Student: How can a nanobody grip a site that mixes a glycine-rich loop, offering mostly backbone, with helices bearing both greasy and charged side chains?

The target is a bacterial spermine/spermidine acetyltransferase: MQISVGTPEFVRYRAAQLYDVAFGSKLALAVPDEKQRIDMLAKGFVLEHSIAAITNGELVGLAGFPTPDGSLTSGIGYRSLLSDFGFLGGNRAALVFSVYDRESRKGELLMDGIVVDASCRGQGIGTQLFSSLIKLAIERGYSTIRLDVIDTNPAARRLYERLGFVATKTERFEFLRWLLGFGASTTMIYSLQSSDP

The starting nanobody is: QVQLQESGGGLVQAGGSLRLSCAASGNISSSNLMGWYRQAPGKEREFVAGIMDSITFYADSVKGRFTISRDNAKNTVYLQMNSLKPEDTAVYYCAAFDLDSYSDYWGQGTQVTVSS

A model of the two together, with the target as the first chain:
Amino acid sequence: MQISVGTPEFVRYRAAQLYDVAFGSKLALAVPDEKQRIDMLAKGFVLEHSIAAITNGELVGLAGFPTPDGSLTSGIGYRSLLSDFGFLGGNRAALVFSVYDRESRKGELLMDGIVVDASCRGQGIGTQLFSSLIKLAIERGYSTIRLDVIDTNPAARRLYERLGFVATKTERFEFLRWLLGFGASTTMIYSLQSSDP
Amino acid sequence: QVQLQESGGGLVQAGGSLRLSCAASGNISSSNLMGWYRQAPGKEREFVAGIMDSITFYADSVKGRFTISRDNAKNTVYLQMNSLKPEDTAVYYCAAFDLDSYSDYWGQGTQVTVSS
Repeated sequence: MQISVGTPEFVRYRAAQLYDVAFGSKLALAVPDEKQRIDMLAKGFVLEHSIAAITNGELVGLAGFPTPDGSLTSGIGYRSLLSDFGFLGGNRAALVFSVYDRESRKGELLMDGIVVDASCRGQGIGTQLFSSLIKLAIERGYSTIRLDVIDTNPAARRLYERLGFVATKTERFEFLRWLLGFGASTTMIYSLQSSDP
Repeated sequence: QVQLQESGGGLVQAGGSLRLSCAASGNISSSNLMGWYRQAPGKEREFVAGIMDSITFYADSVKGRFTISRDNAKNTVYLQMNSLKPEDTAVYYCAAFDLDSYSDYWGQGTQVTVSS
């Protein structure tokens, strides 16, 4: 198994499929059709903002990491949404995506979720992706790692708390739960030991 | 099924040292994230230390005093506890985490008692 910082171009479409398995239900309100959603993701991925796990030329795991310069999904622009889905569909998609939009601060590495191919789970792929992200953060001089956990994934929150991440802020959108499938997001922060601000 | 067995707990004087061991058996990858937690009477379980590959994590309350390590050949994780304080008295739990499925596994716990 090979870990690649920056997902290789030859697995771009597979990365979109894998990402959609994990996050597609949240995006389905924006783009209900699975094929269209995967095509949008593949078109809009900025692969340099991701880490890929590859075995025998096959993508088996993926993690995104937004920075102030961009994110894995930052190539999905407002005009592209209008062009692909029309005025109503495009604006609905833009609204859903705006809820996932997260600002990063200098010295802070954000983390998107980790997704592992269902057929390859139980092999420590997620741990290796996370370990690589931490190594990347240290190498690039980040002082903190930040992640956001939605209220419908309490297992992930418990896991990160067990790693020493500290919940700092919970943002609530209960009035949008019917649209998003979740009603709150909690920001969690871990300070890197070897980093000076 | 993954099973974790802690050992090495006991009674020790303040300023002393203990080394906890956690032997993992079953279908668990040597690359899995593992850690130590503790629960004092009347308190919530709290994170102590974690190890992921070669990267280690510590709670602020134990930094500089505790060291986590892993022996992949023995599938065992250790917690070296130095400069022990009465407030370190707790049941210490080993845990393993599977980030592929966000699943966790826990040991039964081992008692550490630090007398003044």

Tutor: Each part needs suitable chemistry in the right place. All structures and outcomes here are computed, not measured. Numbering runs sequentially along each chain, with no antibody scheme. Each trial is compared with the best design so far, the parent sequence.

Student: Is D100->Y, in CDR3, worth synthesizing for tighter binding?

Tutor: No, it is predicted to bind worse. Neither it nor the starting design can be placed reliably on the target, so contacts cannot explain why.

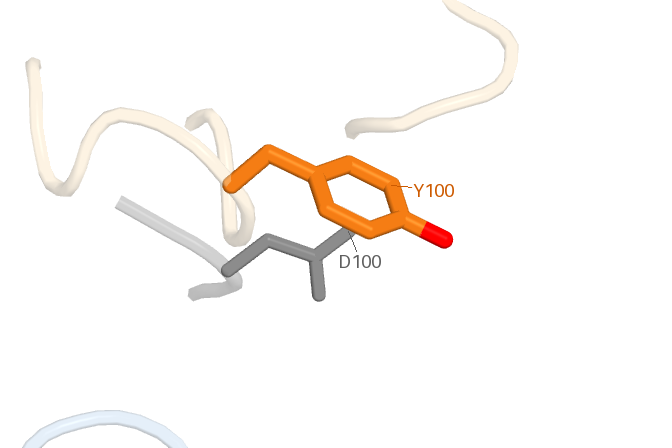
D100->Y, with the old binder overlaid on the new pose: old side chains are gray, new ones orange and target residues blue, though none is near enough here. Dashes in these pictures mark polar contacts in a single prediction; some don't hold up in repeat predictions, and the text doesn't count them.

Student: Up, down, or flat: how do I55->F and F57->N in CDR2 affect binding?

Tutor: Up, by prediction, and this becomes the parent sequence. A credible pose appears, with binder F55 against target S131, I134, K135 and I138, and binder N57 grazing target G164, Y190, S191 and Q193. A broad ring plausibly suits that helix's nonpolar surface, though either mutation could be responsible.

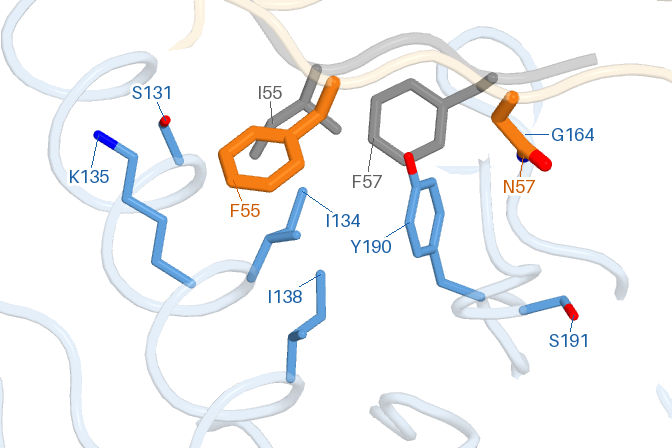
I55->F and F57->N with target S131, I134, K135, I138 and Y190.

Student: And binding after F55->L with Y102->N?

Tutor: Down, in the model, with no dependable pose. Binder F55 covers that helix in the parent sequence, while Y102 in CDR3 touches target L159 and hydrogen-bonds to Y160 and the I114 backbone. The smaller replacements may fill these sites poorly.

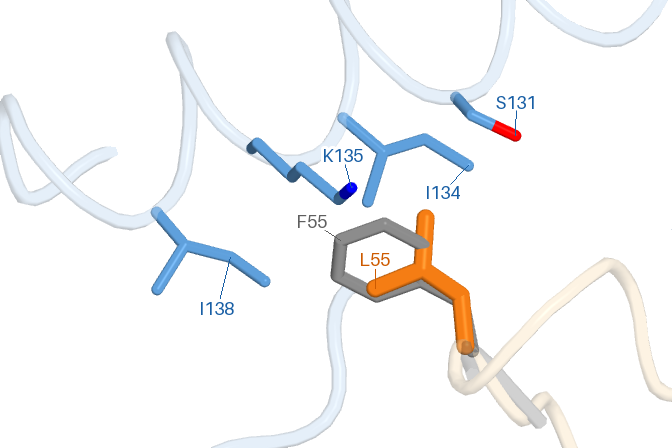
F55->L with target S131, I134, K135 and I138.

Student: Is complex formation favoured or disfavoured by D104->E in CDR3?

Tutor: Favoured, as computed, so it is carried forward. Both acids form a salt bridge with target R162, but the longer glutamate may let the binder settle differently. Binder S31 gains a hydrogen bond to target Q128, while binder D100 and Y102 lose some bonds to the target backbone.

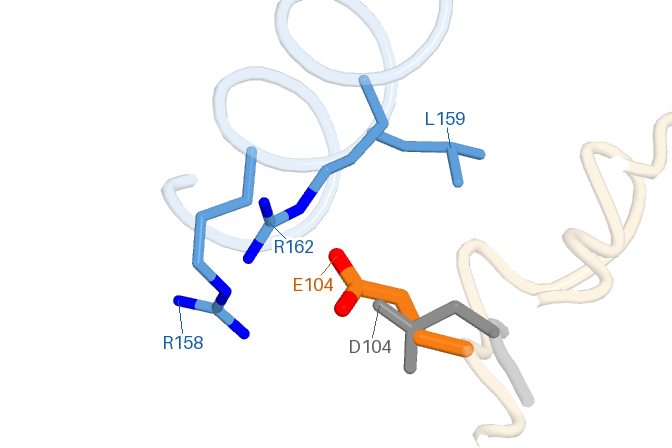
D104->E with target R158, L159 and R162.

Student: Choose a label for F97->R with Y102->F: beneficial, detrimental, or neutral.

Tutor: Strongly detrimental, by prediction, and the pose becomes uncertain. F97 in CDR3 lies against target L159 and R162, so arginine could bring like charges together. Binder Y102, which rests on target A155, A156, L159 and Y160, also loses its hydroxyl.

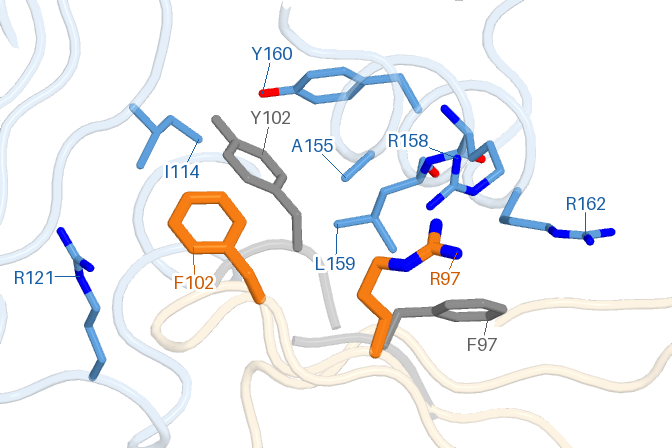
F97->R and Y102->F overlaid on the earlier pose, with target A155, L159, Y160 and R162.

Student: If the binder carried D98->F, would binding get stronger?

Tutor: No, it is expected to weaken greatly, with no reliable pose. D98 in CDR3 only brushes target G122 and L159, so its contacts explain little. Perhaps a bulky ring cannot fit beside the loop.

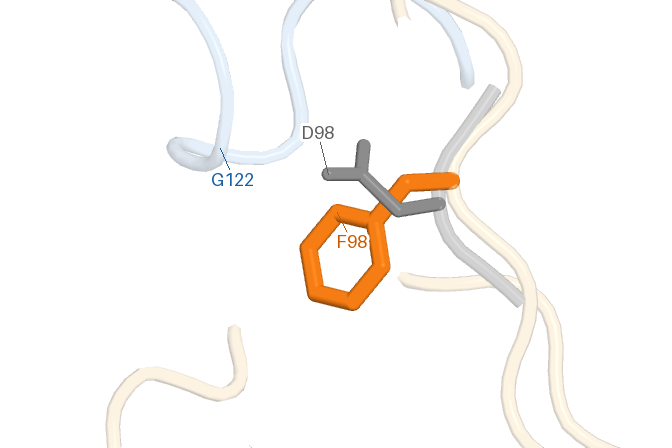
D98->F with target G122.

Student: Is D98->E with E104->L worth making?

Tutor: No, predicted binding is far worse and the placement unclear. Leucine cannot keep binder E104's salt bridge to target R162, although lengthening the lightly engaged binder D98 may also hurt.

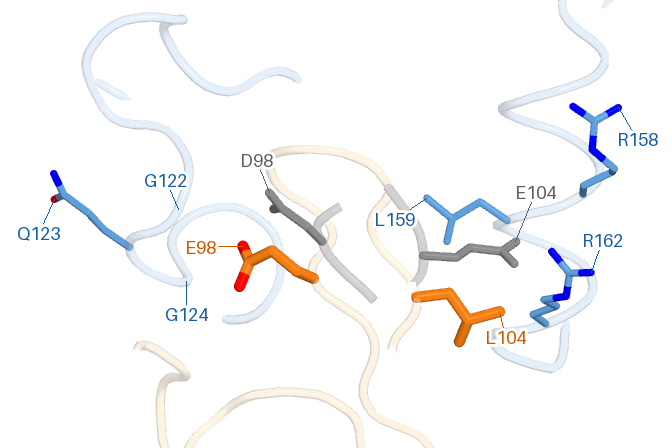
D98->E and E104->L with target G122, Q123, G124 and R162.

Student: Do S31->G and F97->L send binding up, down, or leave it flat?

Tutor: About flat in the model, so the parent sequence stays. In CDR1, S31's hydrogen bond to target Q128 gives way to one from the glycine backbone to target T127. Binder L97 touches target R162 and L163 instead of L159 and R162, suggesting another hydrophobic residue can serve here.

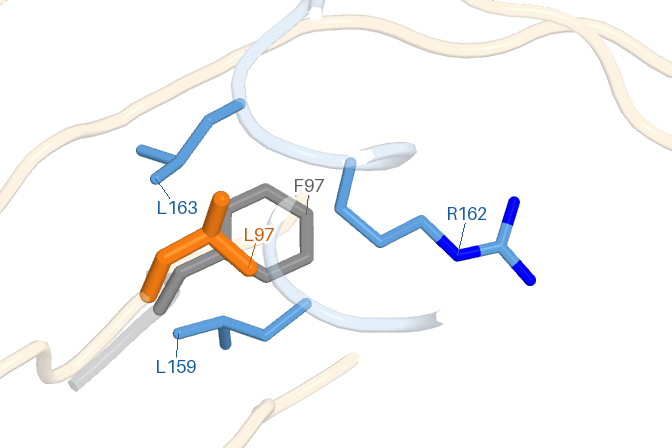
F97->L with target L159, R162 and L163.

Student: Up, down, or flat after T56->K and D100->E?

Tutor: Down, as predicted, without a trustworthy pose. T56 in CDR2 has no lasting target contact. Binder D100, however, sits against target V116 and R121 and hydrogen-bonds to the backbone of G122, Q123 and G126. An extra methylene may spoil that fit, though the lysine could contribute.

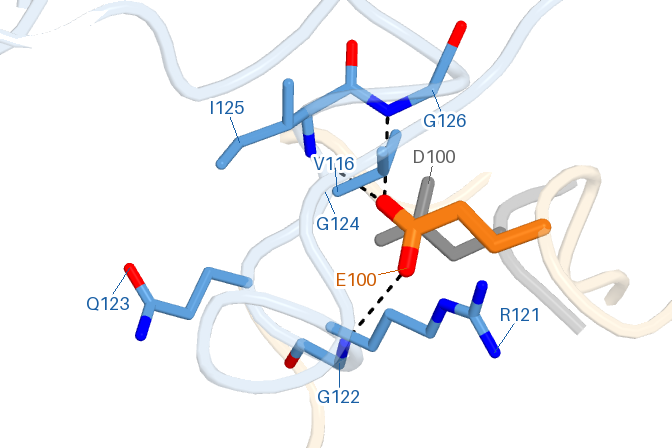
D100->E with target V116 and R121 through G126.

Student: Do L33->F and Y102->G favour or disfavour the complex?

Tutor: They are predicted to favour it, and both join the parent sequence. F33 in CDR1 touches target L163, as leucine does. Binder G102 gives up tyrosine's packing on target A155, A156, L159 and Y160, while binder F47 and F55 gain contacts with target G164 and I138, respectively. The larger ring or a more flexible CDR3 might help, but the contacts do not settle it.

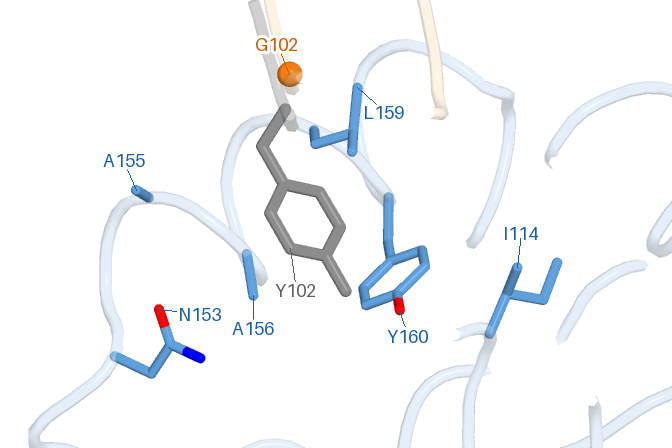
Y102->G with target A155, A156, L159 and Y160.

Student: Is D100->A beneficial, detrimental, or neutral?

Tutor: Severely detrimental in the prediction, leaving no convincing pose. Binder D100 now hydrogen-bonds along the target backbone from G122 to G126. Such loops can cradle a carboxylate with their NH groups, an interaction alanine's methyl cannot offer.

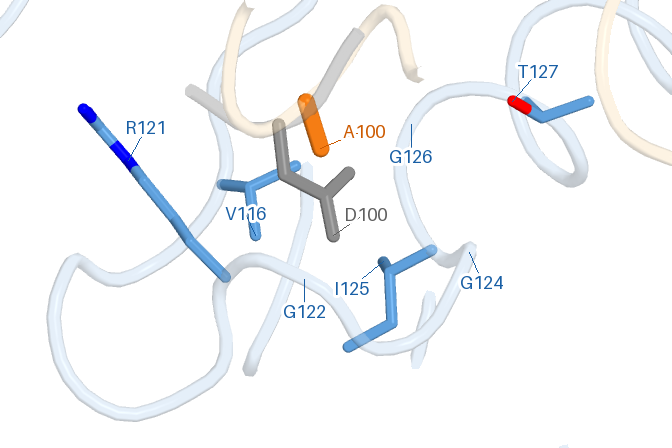
D100->A with target V116, R121, G122, G124, I125 and G126.

Student: With S54->T and S101->Y, would binding get stronger?

Tutor: Yes, much stronger by prediction, making this the parent sequence. In CDR3, S101 merely skims target R121, whereas Y101 covers target A155, A156 and L159, the nonpolar patch vacated by binder Y102. Position 54 in CDR2 stays marginal, grazing target P197 instead of D196.

Elsewhere, binder N32 gains a hydrogen bond to the target G124 backbone, binder M52 meets target L163, and binder D53 forms a salt bridge with target K135, while binder D100 loses some loop bonds. Tyrosine looks the likelier contributor, but this trial does not separate the mutations.

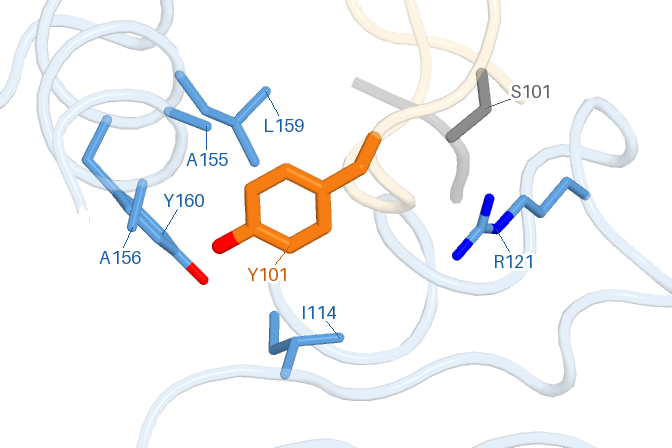
S101->Y with target R121, A155, A156 and L159.

Student: Is F97->R with Y101->F worth synthesizing?

Tutor: No, it is expected to bind far worse, and its pose is unresolved. Arginine again replaces a ring lying against target L159 and R162. Phenylalanine could in principle cover the same patch as binder Y101, so this pair cannot tell us whether the hydroxyl matters.

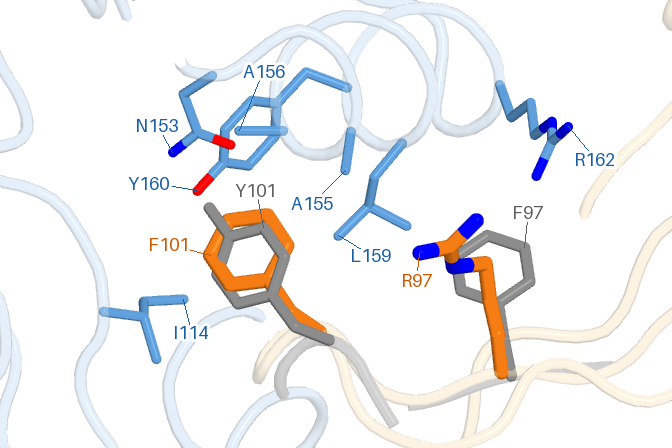
F97->R and Y101->F with target A155, A156, L159 and R162.

Student: How does Y101->R alone move binding: up, down, or flat?

Tutor: Far down, as modelled. Arginine leaves target A155, A156 and L159 to lie against target R121 and hydrogen-bond to its backbone. Binder N32 and M52 lose contacts too. Uncovering the nonpolar patch probably costs more than the new bonds return.

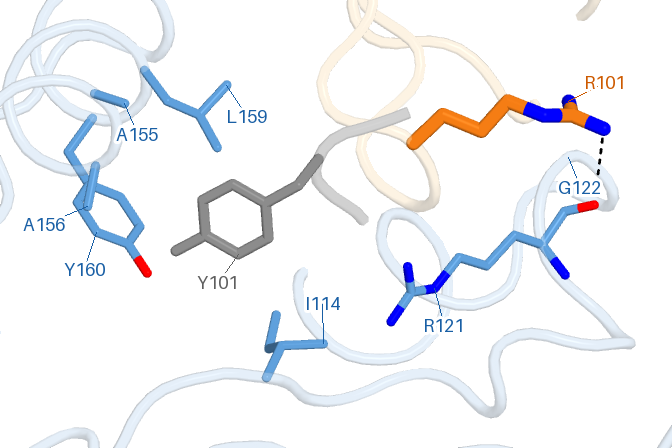
Y101->R with target R121, A155, A156 and L159.

Student: Which way does binding go after F33->I and D98->E?

Tutor: Down, by prediction. Binder D98 now hydrogen-bonds to the target backbone from G124 to T127 and to the T127 side chain, whereas E98 just rests against target G122. Binder I33 touches target T127 and L163 but lacks F33's backbone hydrogen bond to T127. Glutamate may be too long for the loop, though either loss could matter.

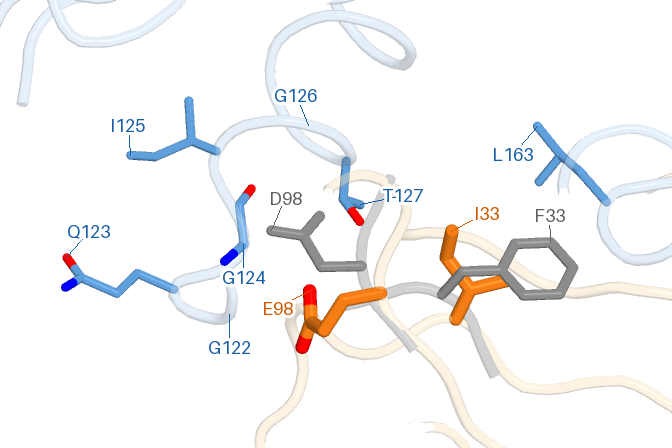
F33->I and D98->E with target G122 through T127 and L163.

Student: Is complex formation favoured or disfavoured by S31->G with Y101->K?

Tutor: Heavily disfavoured, in the model. Binder G31 replaces serine's glancing contacts with a backbone hydrogen bond to target T127. Binder K101 abandons the nonpolar patch for target R121 and G122, and the salt bridge to target K135 disappears. The resemblance to Y101->R casts suspicion on the lysine.

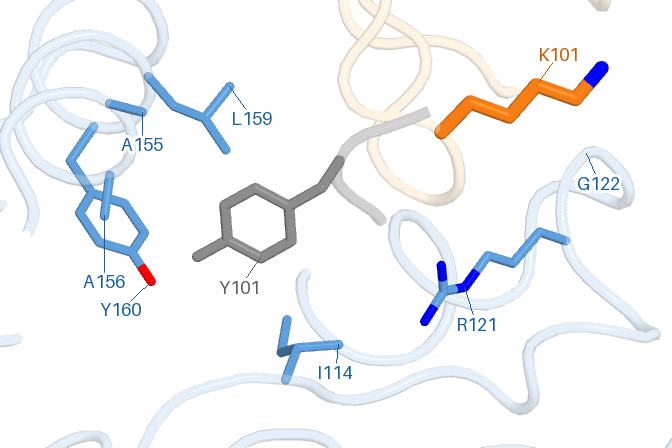
Y101->K with target R121, G122, A155, A156 and L159.

Student: Which label fits F55->Y with E104->K: beneficial, detrimental, or neutral?

Tutor: Strongly detrimental, as computed, with no secure pose. Lysine puts a positive charge where binder E104 pairs with target R162. Tyrosine adds a hydroxyl where binder F55 meets target S131, I134 and K135. Repulsion is a plausible cause, but the effects are not separated.

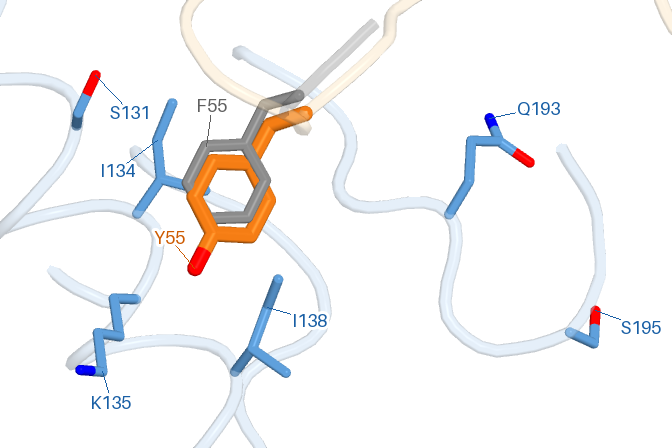
F55->Y with target S131, I134, K135 and I138.

Student: Which design is best overall?

Tutor: The one carrying L33->F, S54->T, I55->F, F57->N, S101->Y, Y102->G and D104->E. It has a confidently modelled interface and is predicted to bind far better than the start.

Its sequence is: QVQLQESGGGLVQAGGSLRLSCAASGNISSSNFMGWYRQAPGKEREFVAGIMDTFTNYADSVKGRFTISRDNAKNTVYLQMNSLKPEDTAVYYCAAFDLDYGSEYWGQGTQVTVSS

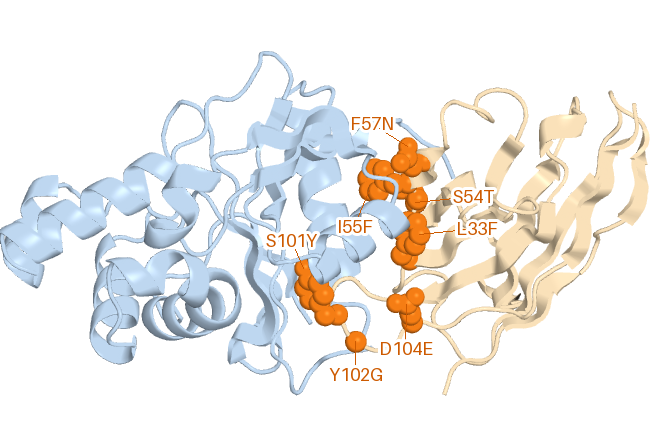
The final complex, with the target pale blue, the binder pale orange and side chains differing from the start as orange spheres.

Student: What does this target want from a binder?

Tutor: The predictions favour short acids at binder positions 98 and 100, where aspartates hydrogen-bond to the target's glycine-rich loop and the adjoining helix start. Around them, they favour nonpolar packing: binder Y101 on target A155, A156 and L159, binder F55 on the helix around target I134, and binder F33, M52 and L99 around target L163. Target R162 suits a hydrophobic neighbour at binder position 97 and a glutamate at 104, while target K135 pairs with binder D53.

They argue against replacing either CDR3 aspartate, even with glutamate, and against positive charges at binder positions 97, 101 and 104. The evidence against glutamate, and against positive charge at 97 and 104, comes only from paired mutations, so it is less certain.